Target, the Sigma D regulator from Gammaproteobacteria: MLDSVAQDSRTASVVARWLAERNELLVLYCRLTGKRKDQVLPDKSQINQFCDILIDYVSAGHFEVYEQVVSLCDKKGPQSLQLLEEVFPRISKTTDIVVDFNDKYSDDQANEELMSQLDKDLSKLGEAIASRVELEDQLIDTLAEFH

Starting minibinder: SVIEEIEETIEELKEEAGDNEDAINIIEGVEEVFEIQKKRFEAIEESGKYSEVLKIFLEIFLRLILAKLKQVRILIRQN

Predicted starting complex, target first:
Amino acid sequence: MLDSVAQDSRTASVVARWLAERNELLVLYCRLTGKRKDQVLPDKSQINQFCDILIDYVSAGHFEVYEQVVSLCDKKGPQSLQLLEEVFPRISKTTDIVVDFNDKYSDDQANEELMSQLDKDLSKLGEAIASRVELEDQLIDTLAEFH
Amino acid sequence: SVIEEIEETIEELKEEAGDNEDAINIIEGVEEVFEIQKKRFEAIEESGKYSEVLKIFLEIFLRLILAKLKQVRILIRQN
Repeated sequence: MLDSVAQDSRTASVVARWLAERNELLVLYCRLTGKRKDQVLPDKSQINQFCDILIDYVSAGHFEVYEQVVSLCDKKGPQSLQLLEEVFPRISKTTDIVVDFNDKYSDDQANEELMSQLDKDLSKLGEAIASRVELEDQLIDTLAEFH
Repeated sequence: SVIEEIEETIEELKEEAGDNEDAINIIEGVEEVFEIQKKRFEAIEESGKYSEVLKIFLEIFLRLILAKLKQVRILIRQN
């Protein structure tokens, strides 16, 4: 399914770049949670790097992938938009969690109290990322159907 | 509104960035994308049920623009 979407030249380029950012995000997430499992506080620079990729990944989906899906569904008529009616409100909820994490942790003024909350906030963020990946894969499947 | 907050944040960031050419380029890139999506959001407000889906899509997008600008603010203040 993803391979057939990758064969459309422009769509394939956009999806490939987007999925590469997803992979980088997941790697950095695992590094942060690995440090916390070892009782090590991550550097501010590591948190900032993670937040940068987090926002970039989420934004790239909206600017490049979701807009293509919306355009394709719009061309097919109003009934084809039912997938988006189901998916976008759920993506919106995960976006709240992403934005809240970024607002809380990309601030200059990280302190010991904030770091004590990091494990709970990373767990909540991980669940949101997993849900978002599932929803986004449904949208990618839609792009593959319309070649 | 989130649109007004974005506009204020862009103005503040340009002032804070001063002669920092890299920061200005990032802010202007975000501003260009924002203006396109602002016009789309305003055009959708008069539509029916399917415009509500597109409105949710654009609201999510505007919130992400603001989140990116907050990251730029932190970058500027660290330099």

All structures and binding effects described here are computed predictions; none comes from a measurement.

## Round 1: L64D

Is the L64D variant better than the starting binder, worse, or tied? Worse, by prediction. Leu64, on the binder's third helix, rests against the target's Val58, His62 and Thr95. With aspartate, the binder cannot be placed reliably, probably because burying a charge in this patch is costly. The starting binder remains the parent sequence, the best design so far and the basis for the next substitution.

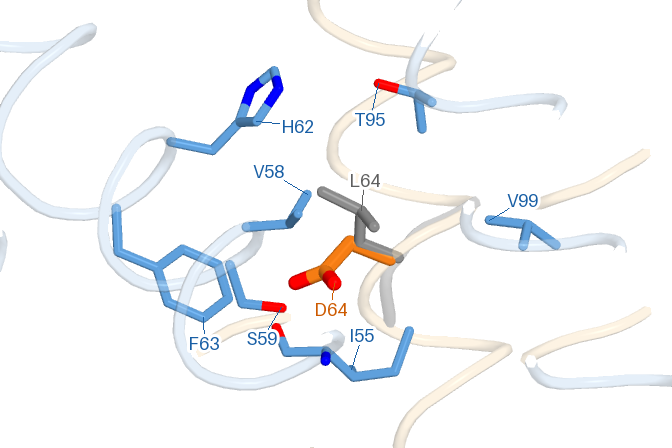
L64D laid onto the parent's pose, with the old side chain gray, the new one orange and target residues, including Val58, His62 and Thr95, blue. The close-ups each come from a single predicted structure, whose polar contacts are dashed; a bond that most other predictions lack is treated as absent in the text.

## Round 2: L54E

Could L54E boost affinity for the target? No, it is predicted to reduce binding. Leu54, early in the same helix, touches the target's Val70, while the glutamate variant has no dependable bound arrangement. A carboxylate is presumably a poor neighbor for that nonpolar side chain.

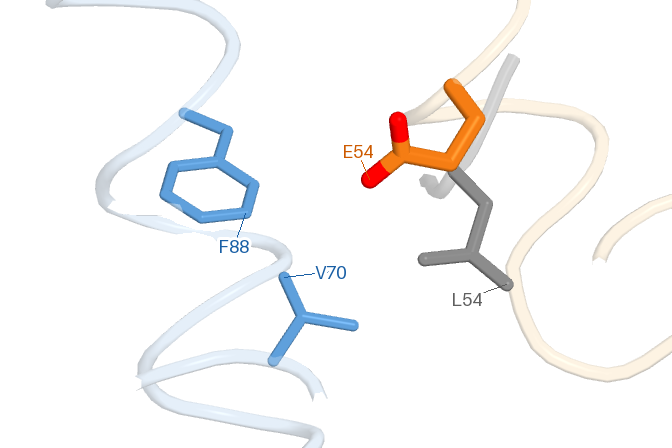
L54E beside the target's Val70 and Phe88.

## Round 3: R63A

Does R63A tend to improve or spoil binding? It is predicted to do neither, so the parent sequence stays. The binder's Arg63 hydrogen-bonds to target Ser92 and forms a salt bridge with target Asp96. Alanine keeps no lasting contact, and binder Leu54 also loses touch with target Val70. The arginine's bonds may barely repay the cost of displacing water.

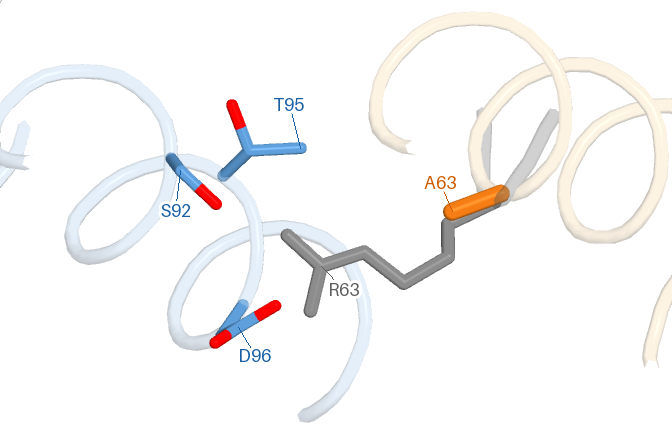
R63A with the target's Ser92, Thr95 and Asp96.

## Round 4: K68M

Which tag fits K68M: better, worse or tie? Worse, in the predictions. The binder's Lys68 forms a salt bridge with target Asp56. Methionine is similarly long but uncharged, and it leaves the binder's placement uncertain, suggesting that this charge pair matters.

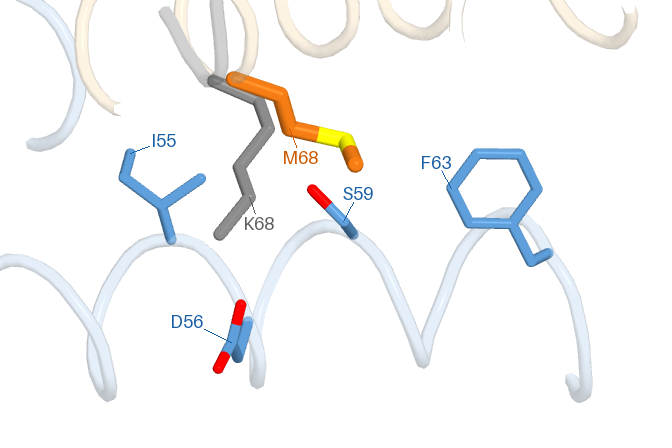
K68M near the target's Ile55, Asp56 and Ser59.

## Round 5: I60F

Could I60F strengthen binding? No, the modelled binding weakens. The binder's Ile60 nestles among target His62, Ser92 and Thr95. No convincing complex emerges with phenylalanine, whose rigid ring may be too broad for the space.

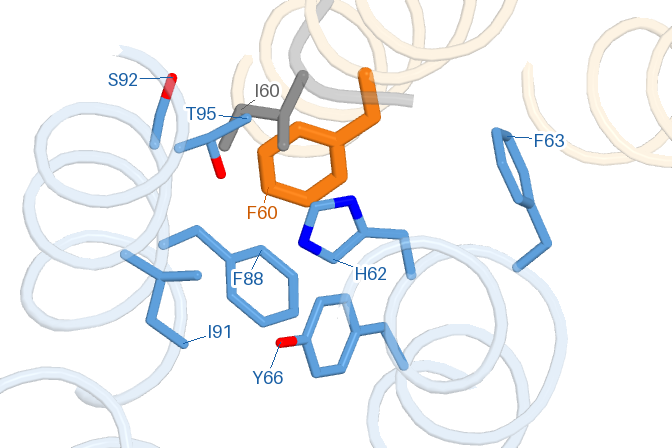
I60F among the target's His62, Ser92 and Thr95.

## Round 6: A67F

Would A67F improve binding or spoil it? It is expected to spoil it. The binder's Ala67 only grazes target Ile55, Val99 and Asn102, and with phenylalanine the docking becomes unreliable. The gap is probably too shallow for a ring: light contact need not mean spare room.

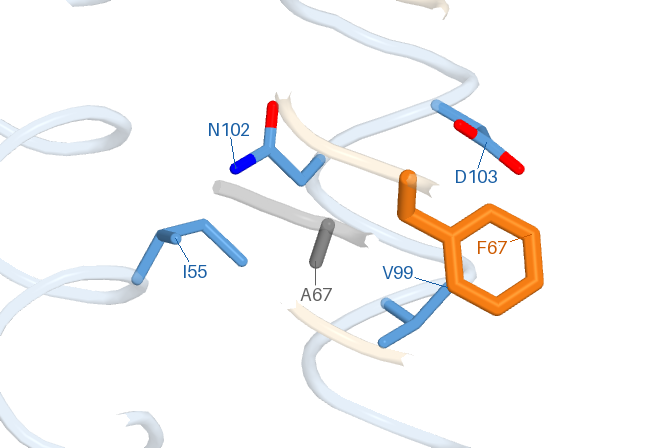
A67F facing the target's Ile55, Val99 and Asn102.

## Round 7: I56E

Better, worse or tie for I56E? A predicted tie, and it is not kept. The binder's Ile56 leans on target Phe88, whereas glutamate finds no stable partner. Elsewhere, binder Lys68 gains a salt bridge to target Asp52, and binder Ile60 parts from target His62. These changes may offset each other.

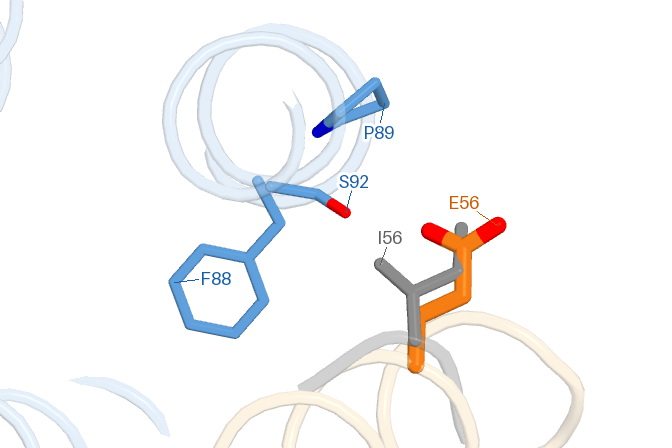
I56E next to the target's Phe88 and Pro89.

## Round 8: I60M

Might I60M raise affinity? Yes, it is predicted to boost binding. Methionine keeps isoleucine's contacts with target His62, Ser92 and Thr95 and also reaches target Ile91. Its flexible, unbranched chain plausibly threads into a recess that phenylalanine cannot fit. The I60M variant becomes the parent sequence.

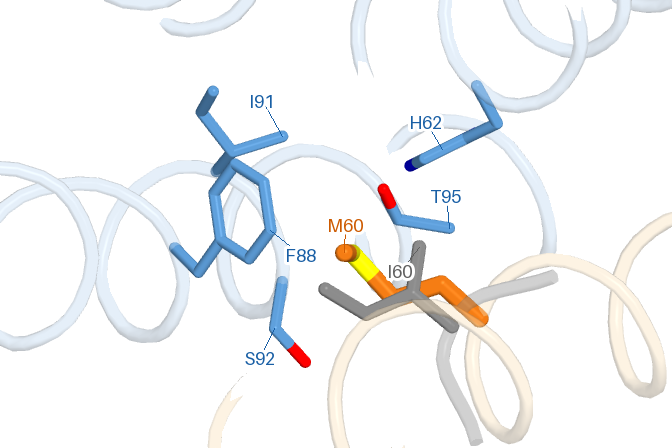
I60M among the target's His62, Ile91, Ser92 and Thr95.

## Round 9: V53S

Does V53S tend to help or harm binding? The calculations say it harms it. Val53, near the start of the binder's third helix, lies against target Leu84, Glu85 and Phe88. Serine keeps the first two but loses Phe88, and seems too small or too polar for this largely greasy patch.

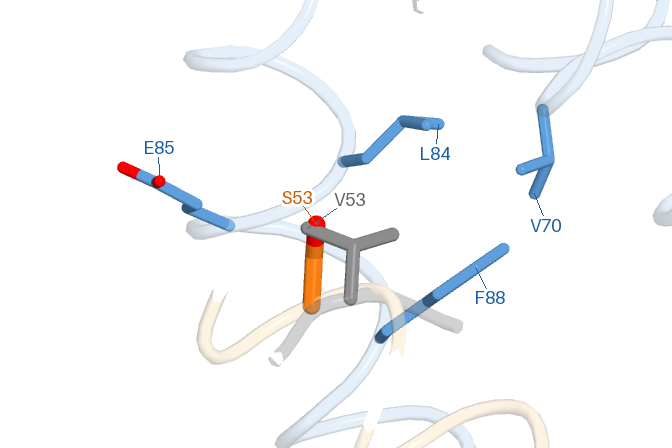
V53S with the target's Leu84, Glu85 and Phe88.

## Round 10: V53T

How would you tag V53T: better, worse or tie? Worse, as computed. Threonine retains valine's contacts with target Leu84 and Phe88 but loses Glu85. Since it has nearly valine's shape, with a hydroxyl replacing a methyl, polarity is the likely problem it shares with serine.

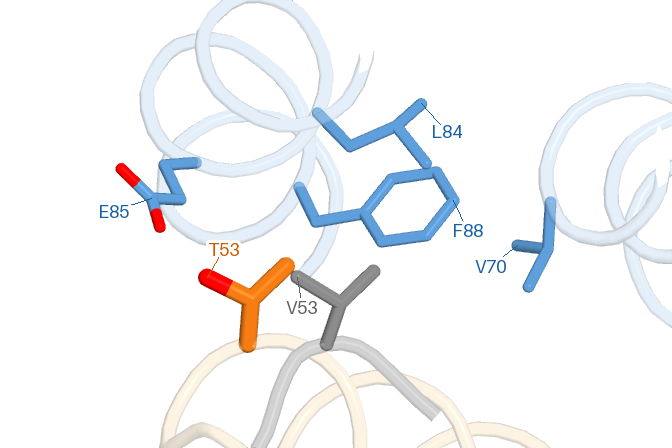
V53T with the target's Leu84, Glu85 and Phe88.

## Round 11: L54Q

Could L54Q tighten binding? No, binding is expected to weaken. Glutamine gives up leucine's contact with target Val70 and forms no persistent replacement. Both glutamate and neutral glutamine fare worse here, which points to a preference for a hydrophobic side chain beyond any effect of charge.

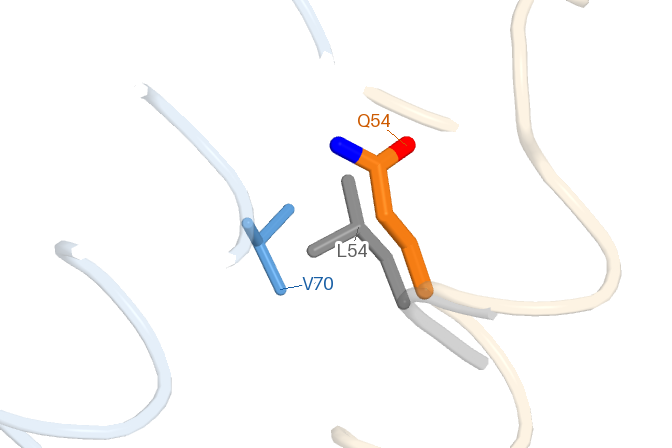
L54Q beside the target's Val70.

## Round 12: F61Y

Is F61Y likely to improve or spoil binding? Neither, according to the prediction, so the parent sequence is unchanged. Either ring, midway along the binder's third helix, rests on target Phe63. Binder Leu64 gains a contact with target Ser59, but the added hydroxyl finds no hydrogen-bond partner on the target.

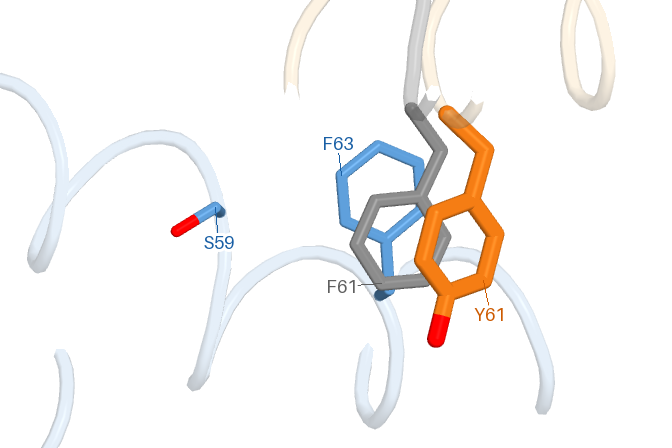
F61Y near the target's Ser59 and Phe63.

## Round 13: K70A

Does K70A come out better, worse or tied? It is predicted to be worse. The binder's Lys70 lies against target Asp103 and forms a salt bridge with it. Alanine hardly reaches that residue, so the lost charge and length probably account for the decline.

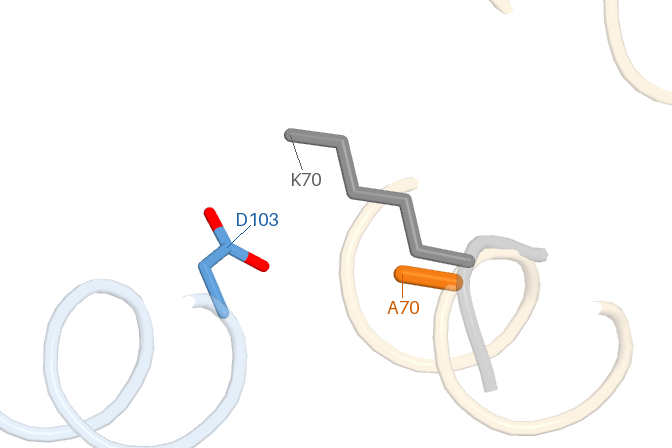
K70A opposite the target's Asp103.

## Round 14: F57Y

Could F57Y boost affinity? No, predicted binding stays about level, and phenylalanine is retained. Both rings sit among target His62, Tyr66, Glu67 and Phe88. Tyrosine adds hydrogen bonds to Glu67 and the His62 backbone, but these may merely replace bonds to water.

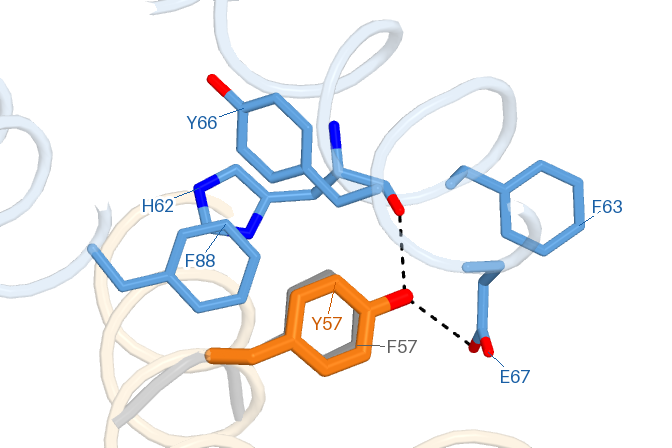
F57Y among the target's His62, Tyr66, Glu67 and Phe88.

## Round 15: F61S

Does F61S tend to improve or spoil binding? It improves predicted binding greatly. In the parent sequence, Phe61 contacts only target Phe63. Serine keeps that contact, fits against target His62 and hydrogen-bonds to it through both side chain and backbone. The binder's Gln37 and Ile65 now also meet target Phe63, and its Gln71 gains a hydrogen bond to target Asp52.

Removing the ring, which tyrosine preserved, may let the helices settle more closely together. F61S joins I60M in the parent sequence.

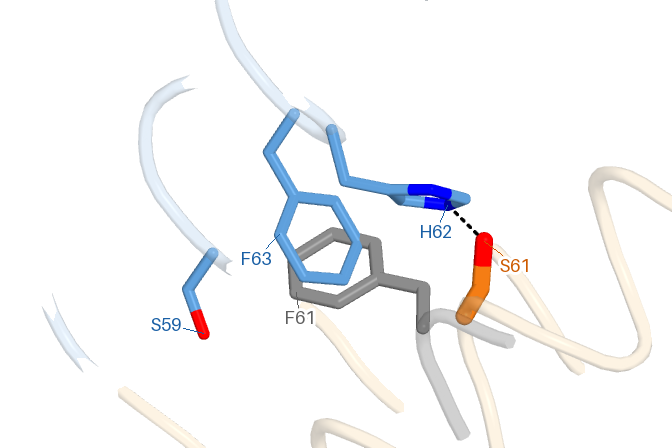
F61S with the target's Ser59, His62 and Phe63.

## Round 16: Q71R

Which describes Q71R: better, worse or tie? Better, by prediction. Gln71, late in the binder's third helix, touches target Ile55 and hydrogen-bonds to the target's Asp52, Asn102 and Cys51 backbone. Arginine lies along target Cys51 and Ile55, forms a salt bridge with Asp52, and hydrogen-bonds to Asn102, Ser106 and the Asn48 backbone.

Its reach and charge appear to suit this polar site, even though binder Ala67 loses contact with target Val99, and binder Ile74 with target Asp107. Q71R is carried forward.

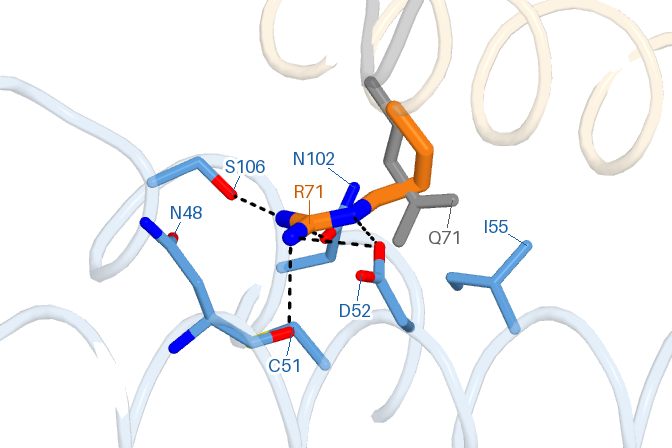
Q71R among the target's Asn48, Asp52, Asn102 and Ser106.

## Round 17: R71L

Might R71L strengthen binding? No, modelled binding falls sharply. Leucine touches target Cys51, Ile55 and Asn102 but cannot supply arginine's salt bridge or hydrogen bonds. Nonpolar contact alone seems a poor substitute at this site.

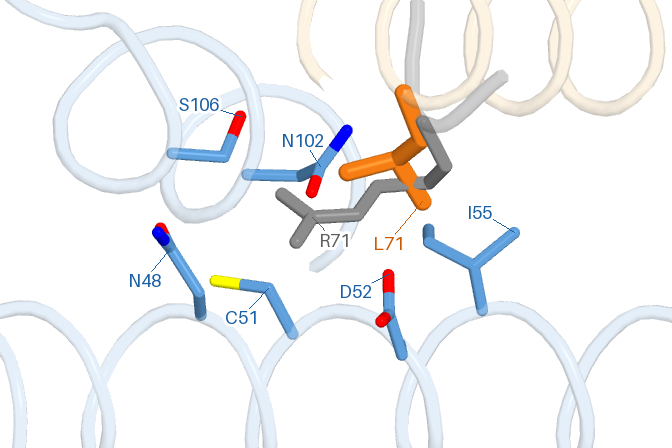
R71L among the target's Cys51, Asp52, Ile55 and Asn102.

## Round 18: F57Y

With Ser61 and Arg71 now in the binder, does F57Y improve or spoil binding? It is predicted to do neither and is not adopted. Tyrosine preserves the ring's contacts and again adds hydrogen bonds to the target's Glu67 and His62 backbone. The shared aromatic ring probably does the useful work.

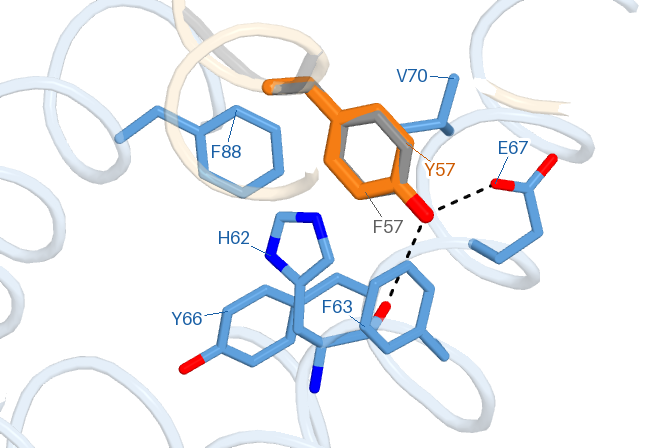
F57Y with the target's His62, Tyr66, Glu67 and Phe88.

## Round 19: I74V

Is I74V better, worse or a tie? A computed tie, so isoleucine stays. Near the end of the binder's third helix, either side chain touches target Ser106, suggesting that the extra carbon matters little. Binder Arg63 gains a salt bridge with target Asp100, with no evident benefit.

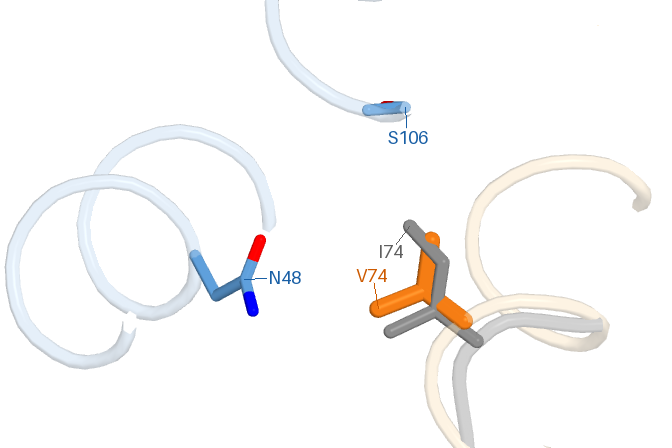
I74V near the target's Asn48 and Ser106.

## What the target wants from a binder

The best design carries I60M/F61S/Q71R and is predicted to bind far better than the starting binder.

Its sequence: SVIEEIEETIEELKEEAGDNEDAINIIEGVEEVFEIQKKRFEAIEESGKYSEVLKIFLEMSLRLILAKLKRVRILIRQN

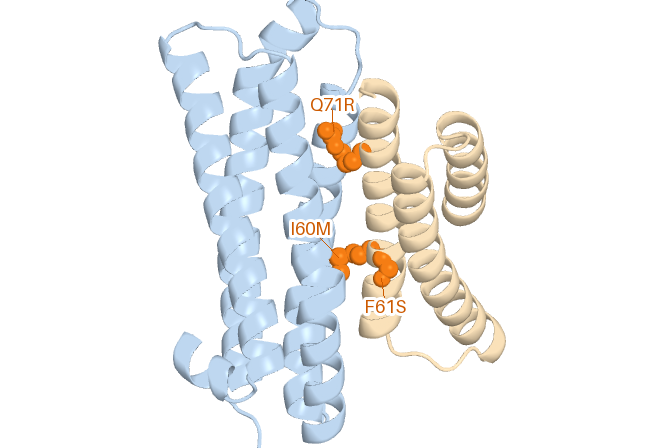
The whole final complex, with the target pale blue, the binder pale orange and the I60M/F61S/Q71R side chains as orange spheres.

The binder's third helix carries most of the modelled interface. From the second helix, Val33 and Gln37 meet target Phe63, and Arg40 pairs with target Glu67.

Early in the third helix, the predictions favor hydrophobic residues at binder positions 53 and 54, and accept either phenylalanine or tyrosine at 57. Around target His62, they favor flexible methionine at binder position 60, a small hydrogen-bonding serine at 61 and leucine at 64. Further along, they favor long, positively charged side chains: binder Lys68, Lys70 and Arg71 pair with target Asp56, Asp103 and Asp52, respectively. Binder positions 56, 63 and 74 tolerate the substitutions tried.

The predictions argue against giving the binder polar residues at 53 or 54, a negative charge at 64, bulky rings at 60, 61 or 67, or nonpolar replacements at 68, 70 or 71.